# Fitting a nanobody to chorismate mutase

The target is chorismate mutase from Actinomycetospora, an enzyme that converts chorismate to prephenate on the way to aromatic amino acids. The site is a mostly helical surface with adjoining loops, mixing charged and nonpolar side chains.

Target sequence: MSDELEVLRAELDGIDEALYALVRDRMRCIERVGAVKARAGTPVFQPGRAAEVERQAAARAREHGLDEGFLVRLADLLMAEAIRVEEAIVARGTGQAGVSNDGPANSPPT

The binder is a nanobody of 122 residues, with three binding loops called CDR1, CDR2 and CDR3.

Starting sequence: QVQLVETGGGLVQPGGSLRLSCTASGYAFDNYWMNWVRQAPGKGLEWLSGIFSSNGAAYYVDSVKGRFTISRDNAKNTLYLQMNSLQPDDTAVYFCARLLGERDGKLIPEYWGQGTQVTVSS

The predicted pose of the binder on its target:
Amino acid sequence: MSDELEVLRAELDGIDEALYALVRDRMRCIERVGAVKARAGTPVFQPGRAAEVERQAAARAREHGLDEGFLVRLADLLMAEAIRVEEAIVARGTGQAGVSNDGPANSPPT
Amino acid sequence: QVQLVETGGGLVQPGGSLRLSCTASGYAFDNYWMNWVRQAPGKGLEWLSGIFSSNGAAYYVDSVKGRFTISRDNAKNTLYLQMNSLQPDDTAVYFCARLLGERDGKLIPEYWGQGTQVTVSS
């Protein structure tokens, strides 16, 4: 019984590692979104998009047999962190002429 | 049945304050972010502010930042908007809303109430 729990905990650890890697990948995409918004002058918080994200989370909860409230709150948490990062990027992009040549933004692809 | 009921509107002089309330029923209010929107005469819906349930993070359109404060009480299923330093341009019908999304740049409410009139006039 305790060995079965140790096996399941190891399985969860592996699932959690994949989950954290996807969060990283999501945040890297969010950084690119922030750069687009900075160039276009688009507001970081877009209430129509936020509503769509919540609606999609509710639908995905149904699809995957998850609690709707849980997945909606997870989506809200991810959106709040994305907004925080995007606001920082937009503030840098709108307040500076000298950061337009920041190294990562101008690095050639490899 | 989903119901949203706004109260607290009225006539106020420029520079005045009002506090709006919205009581929600018929859905799990505490799972979803909630919004205040307004509609001035002859204009479309304008999003003003939204607040997430779980951590209370709040967002505002630039024109009301520093003047308006959104808050919520999940135990009472109630959303609030404190409006200070009101100007004639704030004259509108104010709605609390759960939004569905947007189409062609226009907000689409999923649920909203009858609204409460706010009139700022000397």

All structures and binding outcomes here are computed predictions, not measurements. Each mutant is made from and compared with the working design, meaning the best so far. Numbering is sequential along each chain, and changes are always to the binder.

## Across the three loops

I'd welcome your opinion: does changing Tyr59 to Phe in CDR2 push affinity up or down?

Prediction: neither direction, it seems. Without the hydroxyl, the ring still rests against target Phe45 and Ile83 and also meets target Asn106, while binder Leu100 loses touch with target Arg55. The hydroxyl looks dispensable, but with no gain, Tyr59 stays.

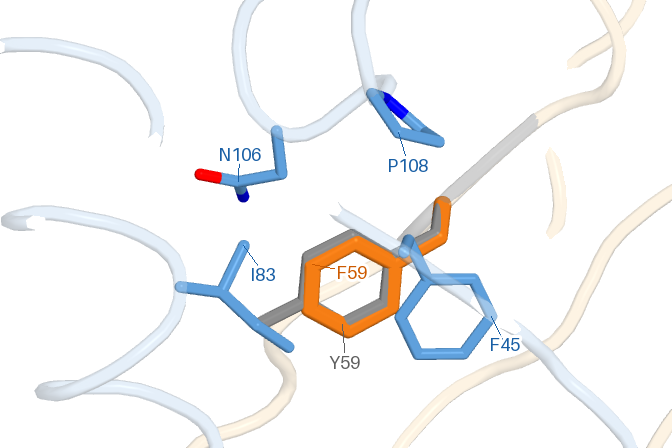
Tyr59 to Phe near target Phe45 and Ile83, with the old binder laid onto the new pose, the old side chain gray, the new one orange and target residues blue. Each close-up shows one of several predicted models, with close polar atoms joined by dashes; a bond that most other predictions lack is treated as absent in the text.

Does Glu102 to Val in CDR3 leave binding intact?

Prediction: no, it impairs binding severely. Glutamate lies against target Gly48, whereas the mutant with short, branched valine cannot be placed reliably on the target. Glu102 stays.

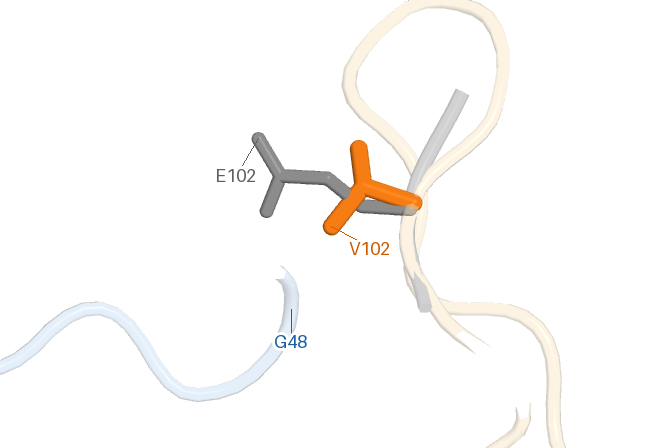
Glu102 to Val beside target Gly48.

Is the Trp33 to Arg mutant, altered in CDR1, worse at binding than the working design?

Prediction: yes, far worse. Tryptophan spreads across target Phe45, Pro47, Ala50, Ala51 and Glu54, with a backbone hydrogen bond to that glutamate. Arginine yields no dependable complex, probably because a flexible, charged chain cannot replace a broad ring on this largely nonpolar patch.

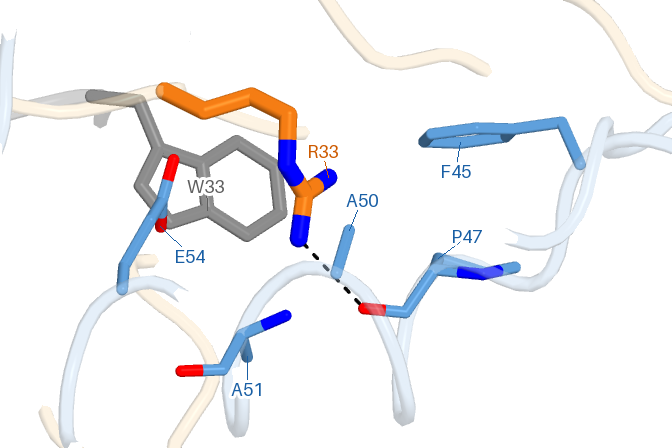
Trp33 to Arg among target Phe45, Pro47, Ala50, Ala51 and Glu54.

Does Glu102 to Leu impair binding to the target?

Prediction: yes, badly. Leucine is closer to glutamate in size than valine is, yet the arrangement that put this position against target Gly48 again becomes uncertain. Nonpolar bulk appears to be no substitute for the carboxylate.

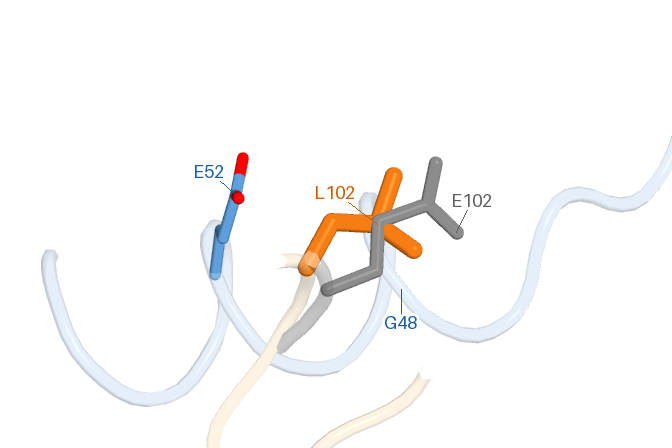
Glu102 to Leu near target Gly48 and Glu52.

Does Tyr32 to Leu in CDR1 reduce affinity?

Prediction: yes, affinity seems to decrease. Tyrosine hydrogen-bonds to target Glu68 and leans on target Val72. Leucine has neither ring nor hydroxyl, which may explain why this mutant finds no convincing placement.

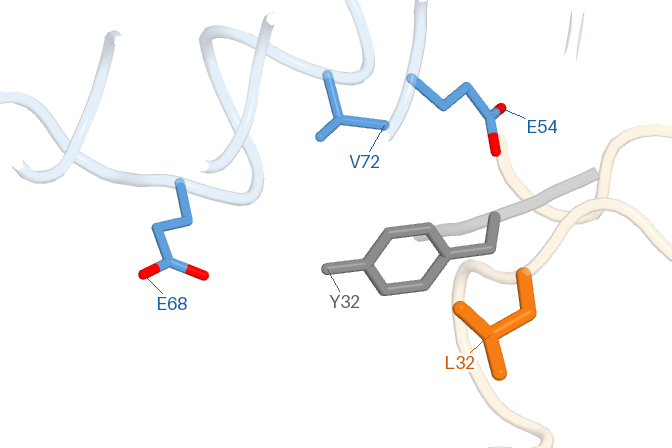
Tyr32 to Leu near target Glu54, Glu68 and Val72.

Which way would you expect Tyr59 to His to move affinity?

Prediction: neither way, apparently. Histidine keeps the contacts with target Phe45 and Ile83, while binder Phe52 trades target Ala80 for Phe45. Position 59 seems to accept various flat rings. The starting sequence remains the working design.

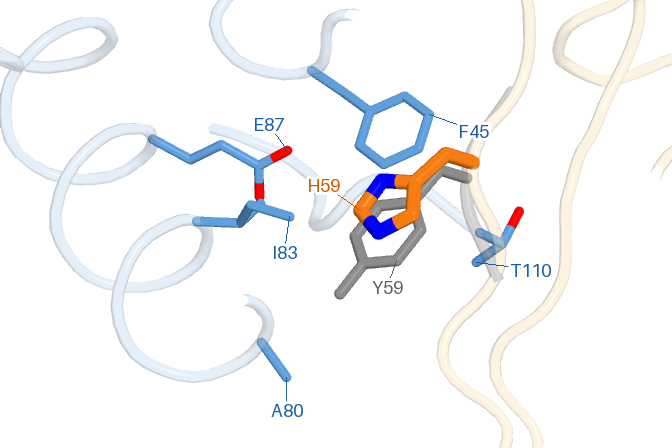
Tyr59 to His near target Phe45, Ala80 and Ile83.

## CDR1 and CDR3 along the helices

Do Tyr32 to Arg and Leu99 to Asp together leave binding intact?

Prediction: no, they impair it greatly. The pair removes the tyrosine from target Glu68 and Val72 and puts a charge where CDR3's leucine grazes target Pro47 and Ala51. No trustworthy complex emerges, and either change could be responsible.

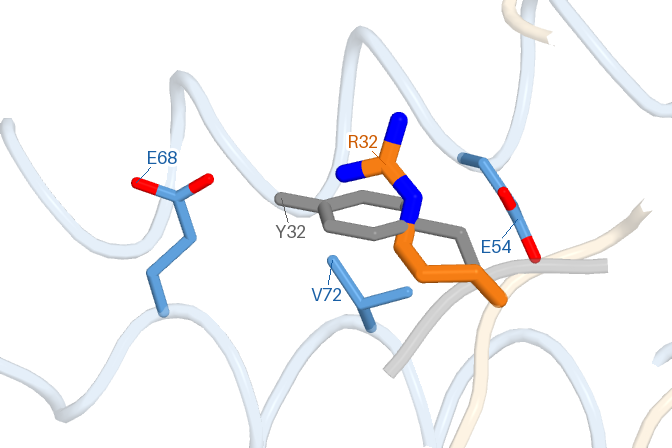
Tyr32 to Arg near target Glu54, Glu68 and Val72, with the mutant laid onto the earlier design's pose.

Is the Asn31 to Tyr mutant a worse binder than the working design?

Prediction: no, it is about equivalent. This CDR1 asparagine touches target Gly69 and hydrogen-bonds to target Arg73. Tyrosine gives up that bond and lies against target Glu68 and Gly69, so added surface may offset the loss. Asn31 stays.

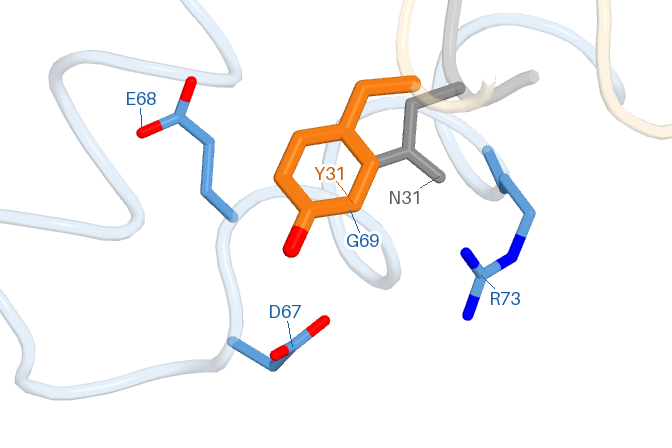
Asn31 to Tyr near target Glu68, Gly69 and Arg73.

Does Asn31 to Glu impair binding?

Prediction: yes, binding is impaired. Glutamate might be expected to pair with target Arg73, asparagine's partner, but the mutant has no clear bound position. Target Glu68 is also nearby, so charge repulsion is a possible cause.

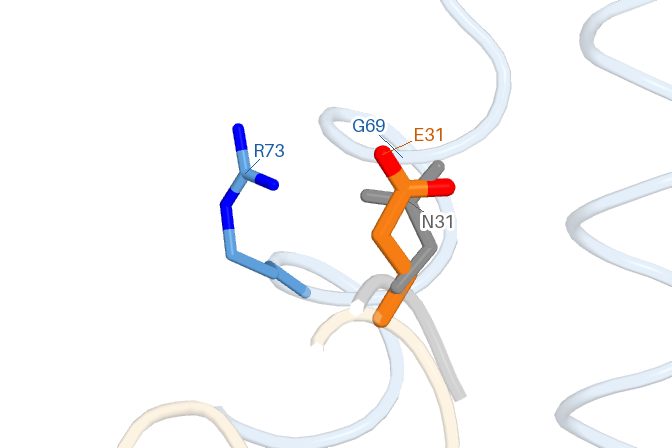
Asn31 to Glu beside target Gly69 and Arg73.

Does Glu102 to Arg reduce the binder's affinity?

Prediction: yes, it seems to fall sharply. Reversing the charge beside target Gly48 leaves the docking unresolved, as valine and leucine do. That suggests a need for the acidic group, though the modest contact with a glycine does not explain why.

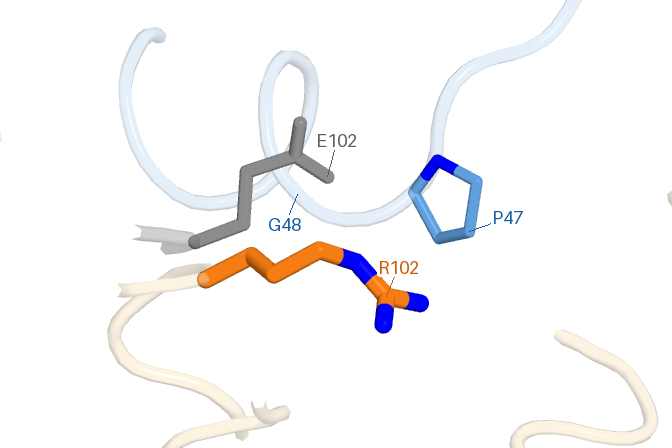
Glu102 to Arg beside target Pro47 and Gly48.

What is your guess for Tyr32 to Asn: affinity up or down?

Prediction: down. Asparagine can form hydrogen bonds, but is probably too short to span target Glu68 and Val72 as tyrosine does. How this mutant would sit is uncertain.

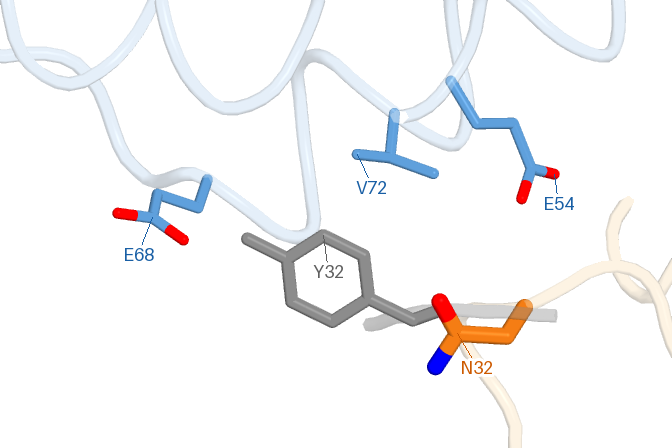
Tyr32 to Asn near target Glu54, Glu68 and Val72.

Does binding stay intact with Tyr32 to Lys plus Leu99 to Val?

Prediction: no, it weakens. Lysine could in principle pair with tyrosine's partner, target Glu68, while valine shortens a side chain that skims target Pro47 and Ala51. No reliable arrangement results, and the two effects cannot be separated. The working design is still the starting sequence.

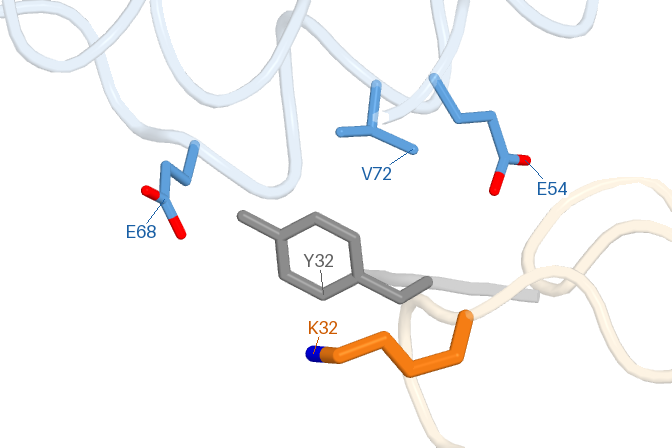
Tyr32 to Lys near target Glu54, Glu68 and Val72.

## CDR2 and the helix carrying target Asp76

Is the Phe52 to His mutant worse at binding than the working design?

Prediction: no, it is better. Phenylalanine sits against target Asp76, Met79 and Ala80. Histidine concentrates on Asp76, touching it and hydrogen-bonding to its backbone, and binder Ser53 gains a hydrogen bond to the same residue. A polar ring plausibly suits this acidic neighbor better.

CDR1 adjusts too. Binder Tyr32 loses its bond to target Glu68 and meets target Glu54, binder Trp33 trades target Pro47 for Ile83, and binder Asn31 leaves target Gly69. His52 joins the working design.

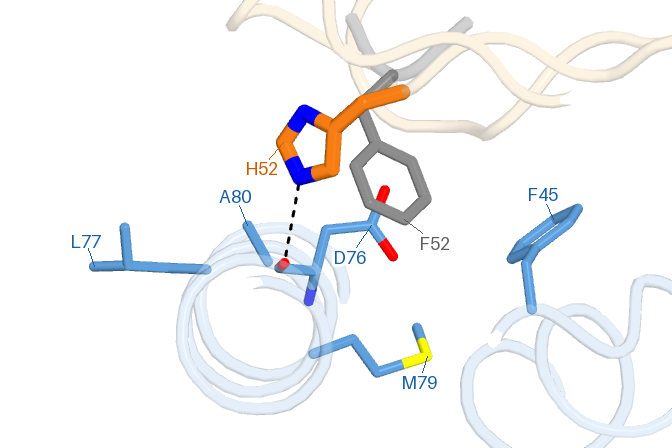
Phe52 to His near target Asp76, Met79 and Ala80.

## Around target Arg55 and Arg73

Does Leu100 to Ala in CDR3 impair binding?

Prediction: no, it improves binding. Leucine presses against target Arg55, whereas alanine only brushes target Ala51, Glu52 and Arg55. Reduced contact does not itself explain the gain, though leucine may be an awkward fit among these charged residues. Ala100 is carried forward.

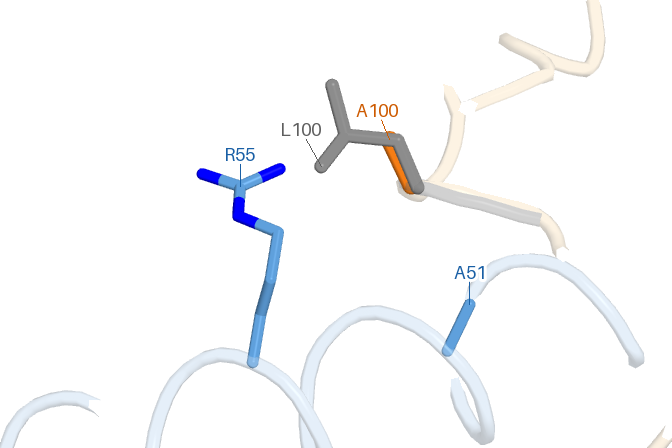
Leu100 to Ala beside target Ala51 and Arg55.

Do Asn31 to Thr and Gly101 to Arg together reduce affinity?

Prediction: yes, it seems to drop. Threonine touches target Gly69, Val72 and Arg73 but lacks asparagine's hydrogen bond to Arg73. In CDR3, where glycine skims target Gly48, Ala51 and Glu52, arginine brings a positive charge close to target Arg55. The lost bond, the repulsion or both may be the cause, and neither change is kept.

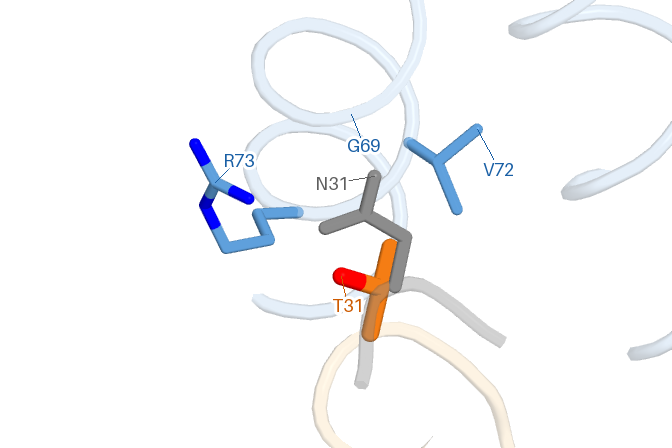
Asn31 to Thr near target Gly69, Val72 and Arg73.

Would you say Tyr32 to Lys with Gly101 to Val sends affinity up or down?

Prediction: down, a long way. Lysine removes the ring now resting on target Glu54 and Val72, while valine may crowd or stiffen the loop beside target Gly48, Ala51 and Glu52. The mutant has no credible placement, and neither change can be singled out.

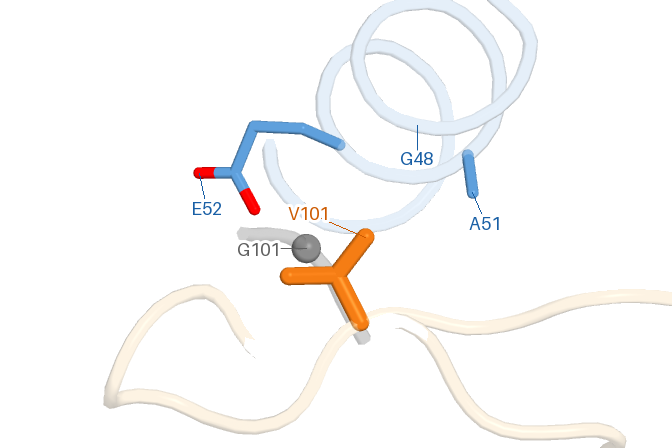
Gly101 to Val near target Gly48, Ala51 and Glu52.

Do Ala100 to Tyr and Leu107 to Ile, both in CDR3, leave binding intact?

Prediction: yes, and they improve it. Where alanine hardly reaches target Arg55, tyrosine lies against it and adds a backbone hydrogen bond. Isoleucine makes lighter contact with target Pro47 than leucine does. Aromatic rings often pair well with arginine, which could explain why tyrosine fits where Leu100 is better trimmed, but the credit belongs to the pair. Both enter the working design.

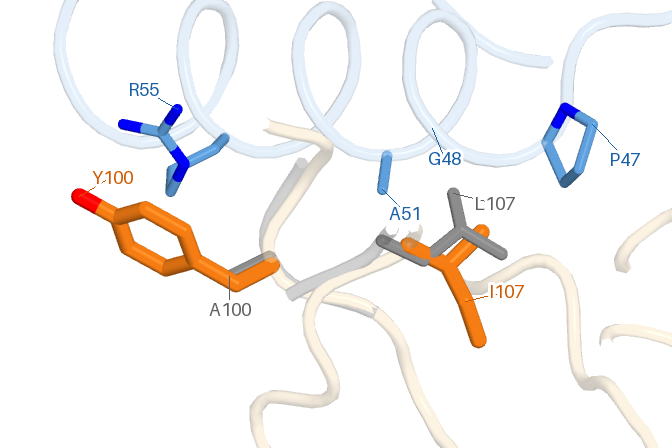
Ala100 to Tyr and Leu107 to Ile near target Pro47 and Arg55.

Is the mutant combining Asn31 to Glu and Trp33 to Thr worse at binding than the working design?

Prediction: yes, much worse. Glutamate loses asparagine's bond to target Arg73 and sits by target Gly69, close to the likewise negative Glu68. Threonine hydrogen-bonds to target Glu54 but gives up tryptophan's contacts with target Phe45, Ala50 and Ile83.

The binder shifts, and its His52 and Ser53 lose their bonds to target Asp76. New contacts form (binder Tyr32, Ser54 and Glu102 with target Glu68, Arg73 and Glu52, respectively) but apparently do not compensate. Neither change is kept.

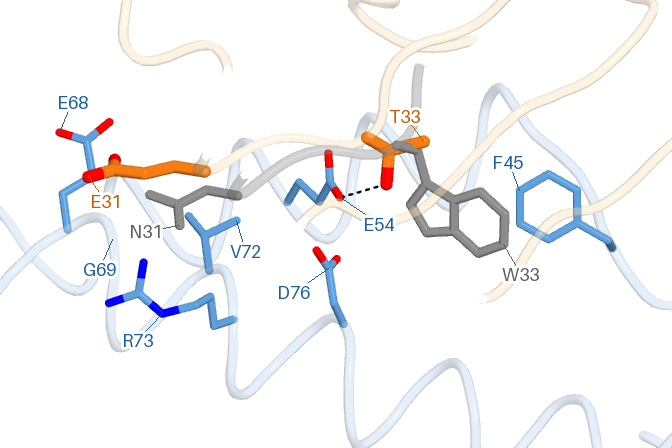
Trp33 to Thr and Asn31 to Glu near target Phe45, Glu54, Glu68 and Arg73.

## The whole interface

The best design overall carries Phe52 to His, Leu100 to Tyr and Leu107 to Ile. It is predicted to bind far better than the start, with a confidently modelled interface.

Final sequence: QVQLVETGGGLVQPGGSLRLSCTASGYAFDNYWMNWVRQAPGKGLEWLSGIHSSNGAAYYVDSVKGRFTISRDNAKNTLYLQMNSLQPDDTAVYFCARLYGERDGKIIPEYWGQGTQVTVSS

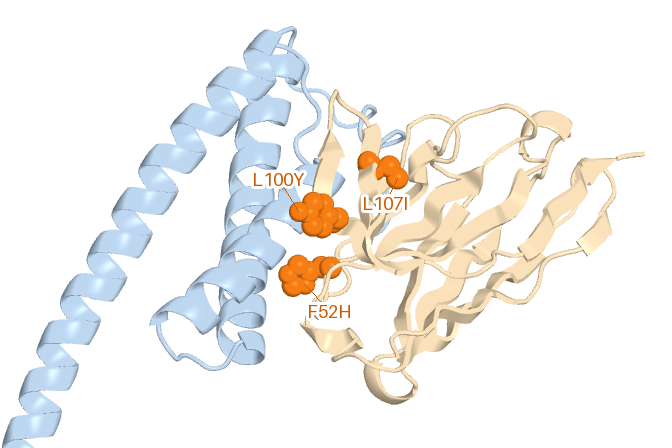
The final complex, with the target pale blue, the binder pale orange and side chains that differ from the start as orange spheres.

The predictions favor aromatic cover for the target's nonpolar patch: binder Trp33 and Tyr59 against target Phe45 and Ile83, with Phe or His serving about equally at 59. Binder Trp47 and Leu99 meet target Pro47, and framework residues Tyr60 and Lys65 reach target Pro108 and Asn106, though no mutant tests these contacts alone.

On the charged surfaces, the predictions favor polar rings and hydrogen bonds: binder His52 and Ser53 at target Asp76, binder Tyr32 across target Glu54 and Val72, and binder Tyr100, tested together with Ile107, at target Arg55. Binder Asn31 suits target Arg73, although tyrosine is tolerated at 31.

They disfavor removing the binder's rings at 32 and 33, replacing its Glu102 with a nonpolar or positive side chain, and placing an acid at 31. On the weaker evidence of paired changes, they also favor keeping binder Gly101 small and avoiding positive charge beside target Arg55.